Interviewer: The target is a STAS domain-containing protein from Rhizobiaceae.

Target sequence: MTVSVVDNSIRLTGPCGVEEVETLVGYMDLHPDLYIDLSAATTIHTALWQAMMVFRPSIRGTPASSSISDKVFAELTANLGESR

Starting minibinder: SLRLIRAMFETIAMAVKVFLQMAVKEGDESEKALKKYQKELLELLKELKKENEEYFDLLGDKKHKKEFIKEIEKAQKIVKSTEGFKKLYNAVAN

Predicted structure:
Amino acid sequence: MTVSVVDNSIRLTGPCGVEEVETLVGYMDLHPDLYIDLSAATTIHTALWQAMMVFRPSIRGTPASSSISDKVFAELTANLGESR
Amino acid sequence: SLRLIRAMFETIAMAVKVFLQMAVKEGDESEKALKKYQKELLELLKELKKENEEYFDLLGDKKHKKEFIKEIEKAQKIVKSTEGFKKLYNAVAN
């Protein structure tokens, strides 16, 4: 339920909803070199995935969600994102 | 932002393609499996529609919301057709 900067990452923790979009965009804009850590996330709203498609940050970890949309978007962002 | 709105429109086709790639990789082309994939793809489009509508509502952007709904409903119409779904599936499989 949070988007925060922790160590060298932008970490998504728990269920991340549409209300977190502007926070995520702000952090990615300010910190273009930080990776996104999804290892503590459960569900991720589609708009957050779409923001990651725009900025194409390095992404580490996978959310705990088993939803078809999260699986599709995780695969999509892995195909588009840079590993750095 | 305008870049994020553009990504939402681009996501419709990209999500369909990625889903179908994942389905093709499962390797089961039985009629039962194809019906399952079709149902799952329709559920994906329904969820994509709902969640992007939530973001447009958050922004108060009625124009792009209307345009997005129009585009996603076109995709839904194609996928609801057995012929349309199989055409999309086969395009990815070949």
């Amino acid at each position: 339920m949070t988007v925060s900067v922790v160590d060298n990452s932008i970490r998504l923790t728990g269920p991340c909803g549409v209300e977190e979009v502007e926070t995520l965009v702000g952090y990615m804009d300010l910190h273009p070199d930080l990776y996104i850590d999804l290892s503590a996330a459960t569900t991720i709203h589609t708009a957050l995935w779409q923001a990651m498609m725009v900025f194409r940050p390095s992404i580490r970890g996978t959310p705990a969600s088993s939803s078809i949309s999260d699986k599709v978007f995780a695969e999509l962002t892995a195909n588009l994102g840079e590993s750095r | 932002s305008l870049r994020l709105i553009r990504a939402m429109f681009e996501t419709i086709a990209m999500a369909v393609k990625v889903f179908l790639q994942m389905a093709v990789k499962e390797g089961d082309e039985s009629e039962k499996a194809l019906k399952k994939y079709q149902k799952e793809l329709l559920e994906l489009l329904k969820e994509l529609k709902k969640e992007n509508e939530e973001y447009f509502d958050l922004l108060g952007d009625k124009k792009h919301k209307k345009e997005f709904i129009k585009e996603i409903e076109k995709a839904q119409k194609i996928v609801k057709s057995t012929e349309g779904f199989k055409k999309l599936y086969n395009a990815v499989a070949n």

All structures and outcomes here are computed rather than measured, so every effect on binding is a prediction.

How do you rate K46E/E51Q as a first step?

Designer: Most likely neutral, so the starting design remains the running best. Position 46, on the binder's second helix, has no steady target contact with either charge. Q51 keeps the glutamate's packing and hydrogen bonds with target H45 and T46, which suggests these contacts need no negative charge.

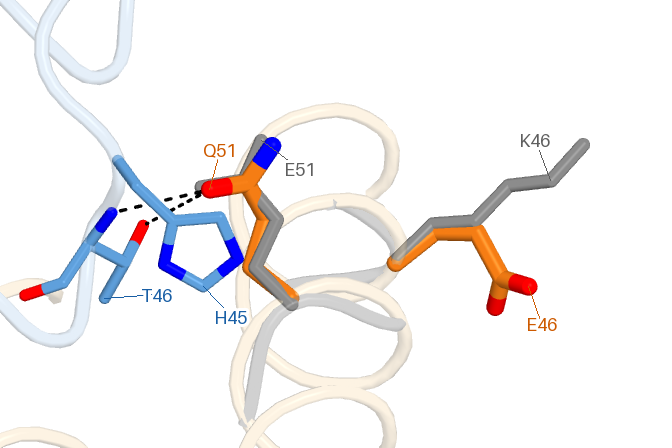
E51Q and K46E with target H45 and T46, showing old side chains in gray, new ones in orange and target residues in blue. In every panel, a dashed line is a polar contact in that particular model; some don't hold up in repeat predictions, and the text doesn't count them.

Interviewer: Would you expect V18T/N52D/L58K to help the binder engage?

Designer: Yes, it should help, and it becomes the running best. T18 lies against target V72, E75 and L76, as valine does. D52 keeps the hydrogen bond to target Q50 and adds one to T46, while binder E51 loses one there. K58 still touches target V18 and adds a salt bridge to target E22. The new polar pairings may explain the gain, though no edit is isolated.

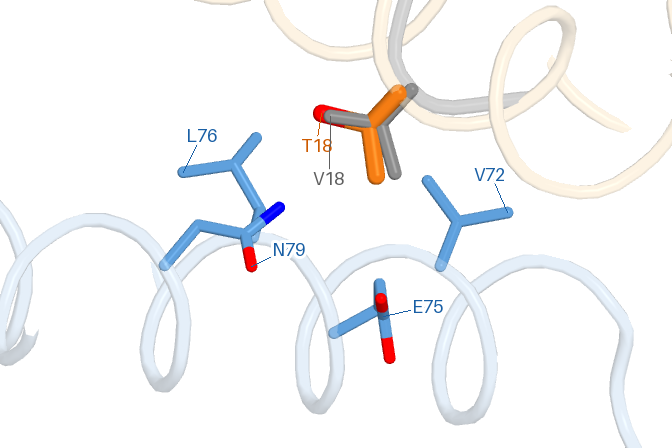
V18T beside target V72, E75, L76 and N79.

Interviewer: Is L4S/M14D/Y55F likely to gain or lose affinity?

Designer: Likely to lose a great deal. S4 gives up leucine's contacts with target Q50 and A51. M14 reaches target M53, L76 and L80, whereas D14 keeps only M53. F55 preserves the ring's packing against target V18, V21 and A47. Lost nonpolar contact and a charge beside a greasy patch are plausible causes.

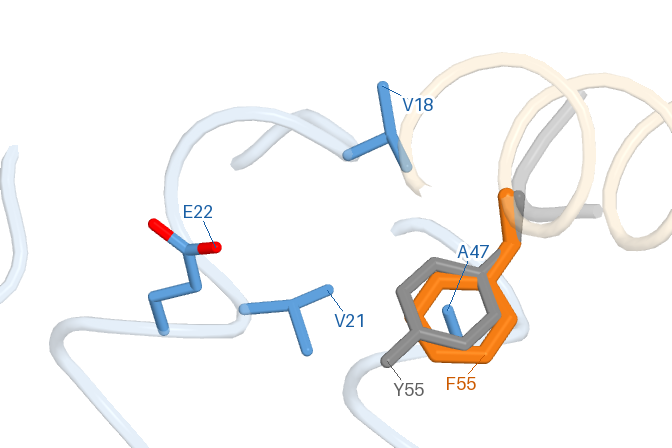
Y55F among target V18, V21, E22 and A47.

Interviewer: How would you rate L4I/T18V/L44F?

Designer: Harmful, most likely. I4 keeps target A51 but loses Q50, and restoring the binder's V18 changes no partners. F44 adds target F73 to leucine's contacts with I68, S69 and V72. The ring may fit awkwardly, or the loss at binder position 4 may outweigh it.

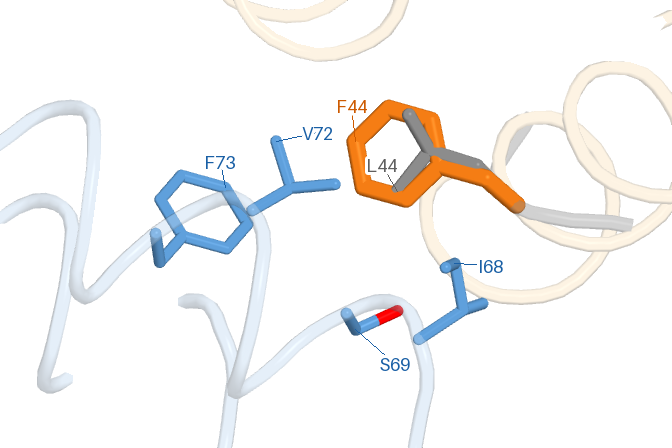
L44F with target I68, S69, V72 and F73.

Interviewer: Should A7I/D52L/E54H help engagement?

Designer: No, it should hinder it severely. I7 rests on target Q50 and V54, which alanine only grazes, but binder L4 and T11 lose their packing on Q50. L52 touches target T46 without aspartate's hydrogen bonds to T46 and Q50. H54 trades a hydrogen bond to target H45 for contact with target V18. Packing seems a poor substitute for these polar links.

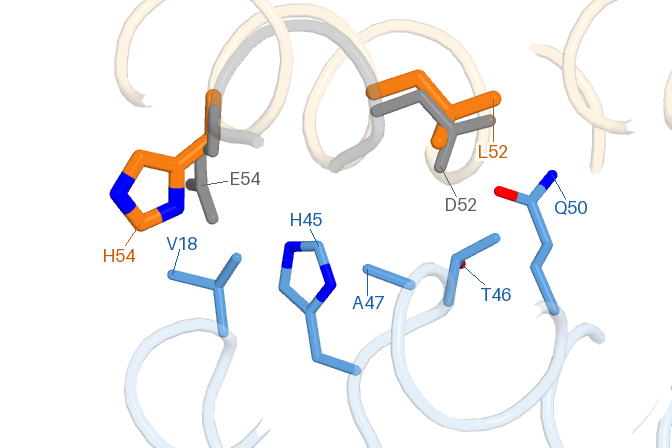
D52L and E54H near target V18, H45, T46 and Q50.

Interviewer: Would E51Q/D52N gain or lose affinity?

Designer: Likely neither; predicted affinity holds, and the running best stays. N52 keeps the hydrogen bond to target Q50 and drops the one to T46, while Q51 picks up another to T46. The two neighbours appear able to share that job.

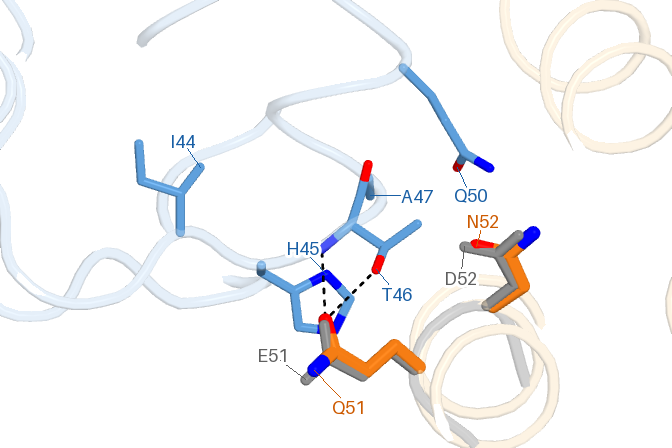
E51Q and D52N beside target H45, T46 and Q50.

Interviewer: What is your rating of L48Q/E51Q/D52I?

Designer: Probably harmful. Q48 retains leucine's contacts with target T46 and F73 and adds hydrogen bonds to T46 and S69. Q51 also gains one to target T46. However, I52 cannot make aspartate's bonds to target T46 and Q50, and binder E47 loses its bond to target S69. The new bonds may not repay those losses and the cost of burying an amide.

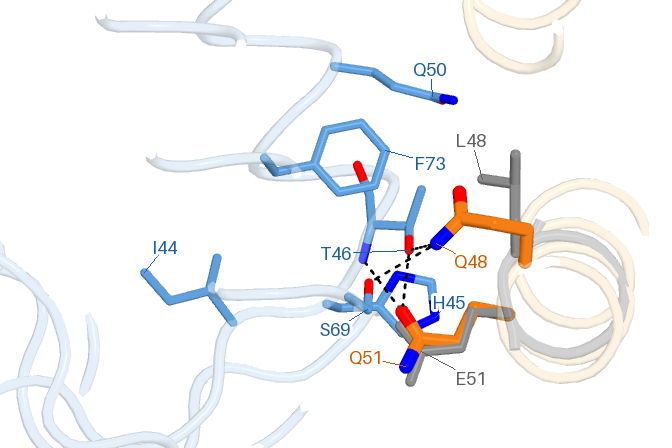
E51Q and L48Q with target H45, T46, S69 and F73.

Interviewer: Do you expect T11W/E47T/D52S to help?

Designer: No, I expect much weaker engagement. W11 spreads across target Q50, M53, F73 and L76 but lacks threonine's hydrogen bond to Q50. Binder L48 loses target F73, perhaps through crowding. T47 touches target S69 without glutamate's hydrogen bonds, and S52 loses those to target T46 and Q50. Depriving Q50 of these partners could be costly.

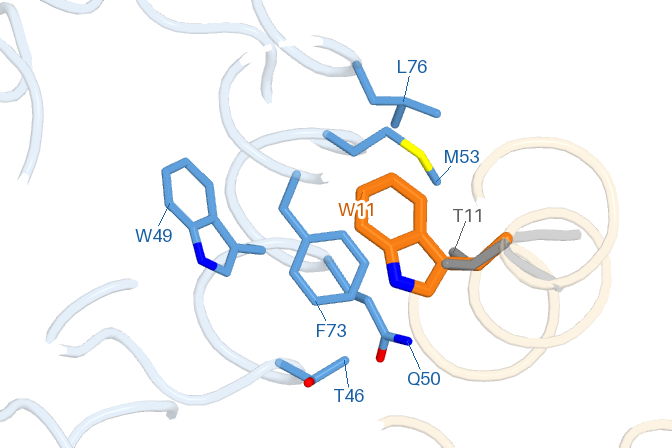
T11W among target Q50, M53, F73 and L76.

Interviewer: Assess F19I/E54Y: more affinity or less?

Designer: Likely far less. In the running best, F19 sits on target V72 and E54 hydrogen-bonds to target H45. The variant cannot be placed reliably on the target, so there are no new contacts to explain the result.

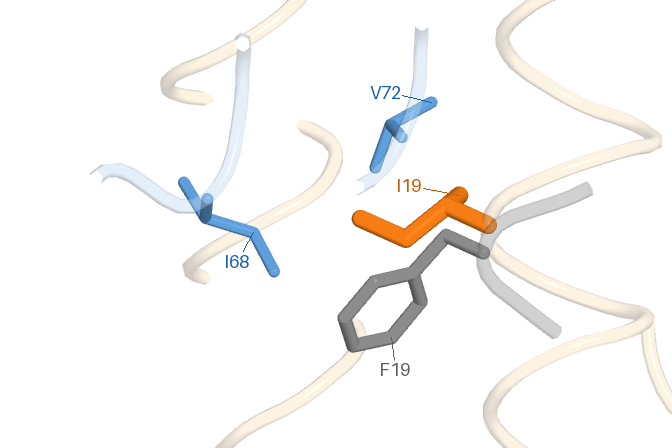
F19I with target I68 and V72.

Interviewer: Rate M14I/T18Y/Y55D for binding.

Designer: Very harmful, most likely, and again the bound arrangement is uncertain. Beforehand, M14 and T18 both touch target L76, and Y55 covers target V18, V21 and A47. Aspartate would seem ill suited to that nonpolar patch, but I can only infer that from the old contacts.

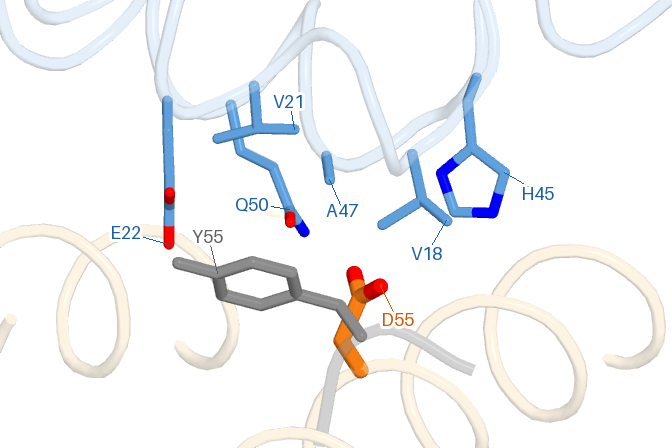
Y55D with target V18, V21, E22 and A47.

Interviewer: Would L4R/T18Y/K58L help the binder engage?

Designer: No, it should hinder engagement. R4 leaves target Q50 and A51 for V25 and V54 and forms a salt bridge with target E22. L58 loses its own bridge to E22 while still touching target V18. Y18 keeps target L76 but exchanges V72 and E75 for N79. The relocated contacts apparently do not make up for the originals.

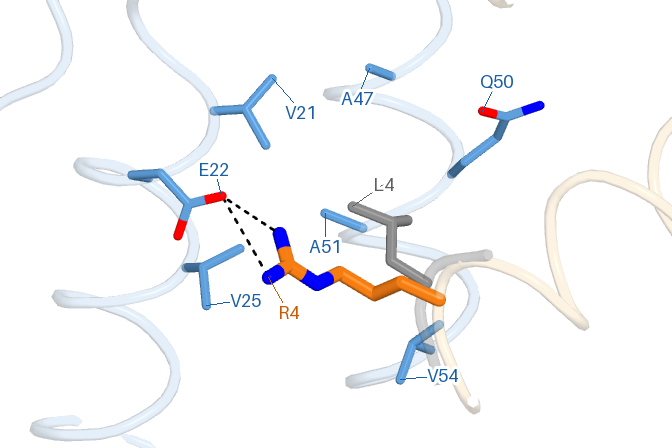
L4R near target E22, V25, Q50, A51 and V54.

Interviewer: Which way is affinity likely to go with L44I/E54N/Y55V?

Designer: Likely down. I44 keeps target I68 but loses S69 and V72. N54 lacks the hydrogen bond to target H45, and V55 only brushes target H45 and A47, leaving tyrosine's patch largely uncovered. These side chains seem to lack the necessary reach or shape.

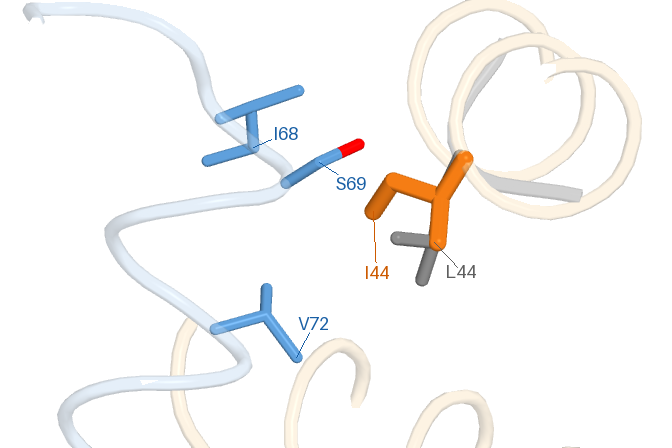
L44I beside target I68, S69 and V72.

Interviewer: How do you rate K17N/E51Q/L59I?

Designer: Beneficial, most likely, and these edits join V18T/N52D/L58K in the running best. Binder position 17 has no steady target contact before or after, Q51 repeats glutamate's contacts with target H45 and T46, and I59 just comes within reach of target E22. The contacts don't explain the gain.

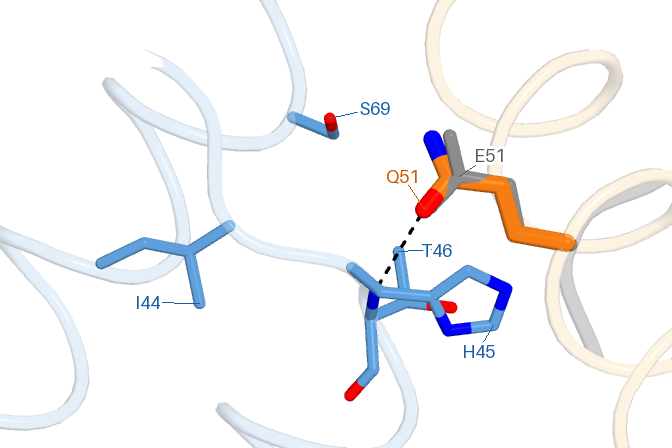
E51Q with target I44, H45, T46 and S69.

Interviewer: Would you expect F19W/M22Y to help?

Designer: No, it should hinder binding. W19 meets the same target residues as phenylalanine, I68 and V72. M22 lies along target K71, V72 and E75, whereas Y22 only skims K71 and E75. A flexible chain may follow that helix better than a rigid ring, though tryptophan could also contribute.

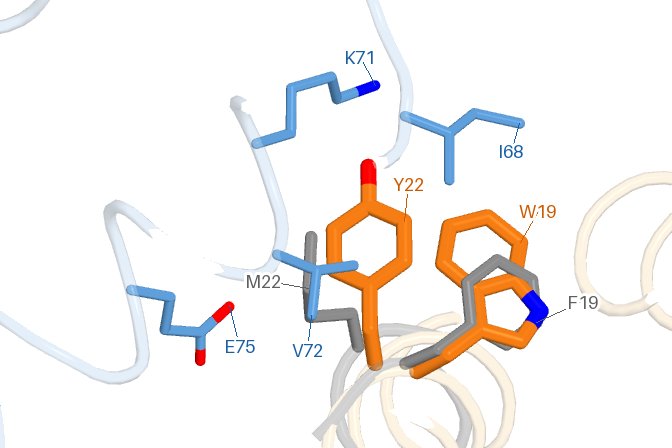
M22Y and F19W near target I68, K71, V72 and E75.

Interviewer: Is A13P/F68Y likely to gain or lose affinity?

Designer: Likely to gain, and both edits enter the running best. Neither binder position, 13 in the first helix or 68 in the third, steadily touches the target before or after, and binder T11 loses a contact with target M53. Proline often bends or destabilizes a helix, so the binder's shape might shift, but the contacts leave this result unexplained.

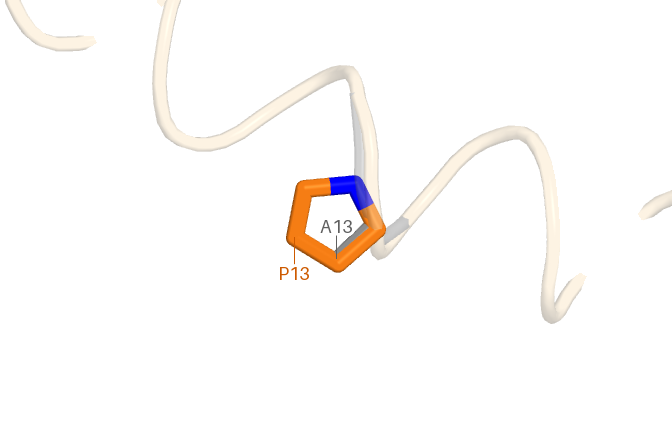
A13P, with no target residue close enough to be drawn.

Interviewer: And your rating for L4Y/M8Q/A15Y?

Designer: Most likely harmful. Y4 keeps target A51 and reaches target V25 and F55, but leaves Q50. Q8 gains a hydrogen bond to target Q50 and loses A47. Y15 hydrogen-bonds to target S69 and presses on V72 and F73, where alanine makes little contact. Meanwhile binder T11 loses packing on target Q50, and binder F19 and E43 lose target I68. The added bulk may disturb the surrounding fit.

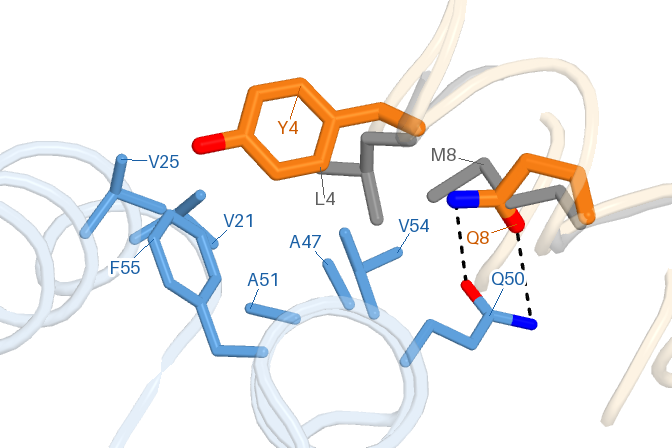
L4Y and M8Q with target V25, A47, Q50, A51 and F55.

Interviewer: Which design is best overall?

Designer: The one carrying A13P/K17N/V18T/E51Q/N52D/L58K/L59I/F68Y. It is predicted to bind far better than the start, with a confidently modelled interface.

Final sequence: SLRLIRAMFETIPMAVNTFLQMAVKEGDESEKALKKYQKELLELLKELKKQDEEYFDKIGDKKHKKEYIKEIEKAQKIVKSTEGFKKLYNAVAN

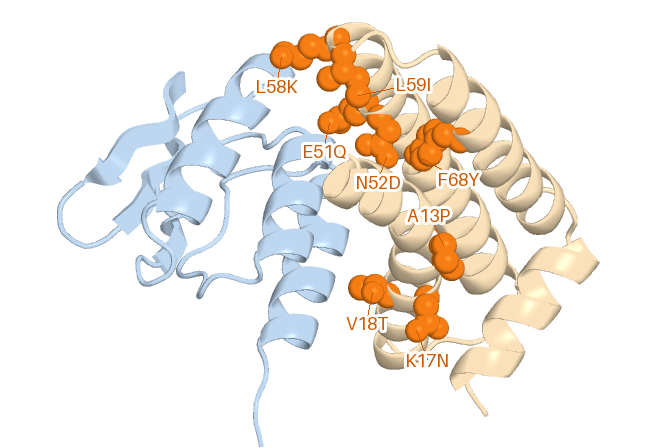
The whole final complex, with the target pale blue, the binder pale orange and side chains that differ from the start as orange spheres.

Interviewer: What does this target want from a binder?

Designer: The predictions favor hydrogen bonds around target H45, T46 and Q50, flanked by nonpolar packing. On the binder, that means T11, glutamine or glutamate at 51, aspartate or asparagine at 52, and E54.

For packing, they favor binder L4 and M8 along the target helix bearing A47 and A51, and M14 against target M53, L76 and L80. Binder T18, F19, M22, L44 and L48 cover the target's stretch from I68 to L76. An aromatic ring at binder position 55 suits target V18, V21 and A47, with binder K58 pairing with target E22 nearby.

They disfavor designs with aspartate at binder position 14 or 55, a nonpolar or very short side chain at 52, or large new rings at 11, 15, 18, 22 or 44. Because the edits come in groups, each of these preferences remains an inference.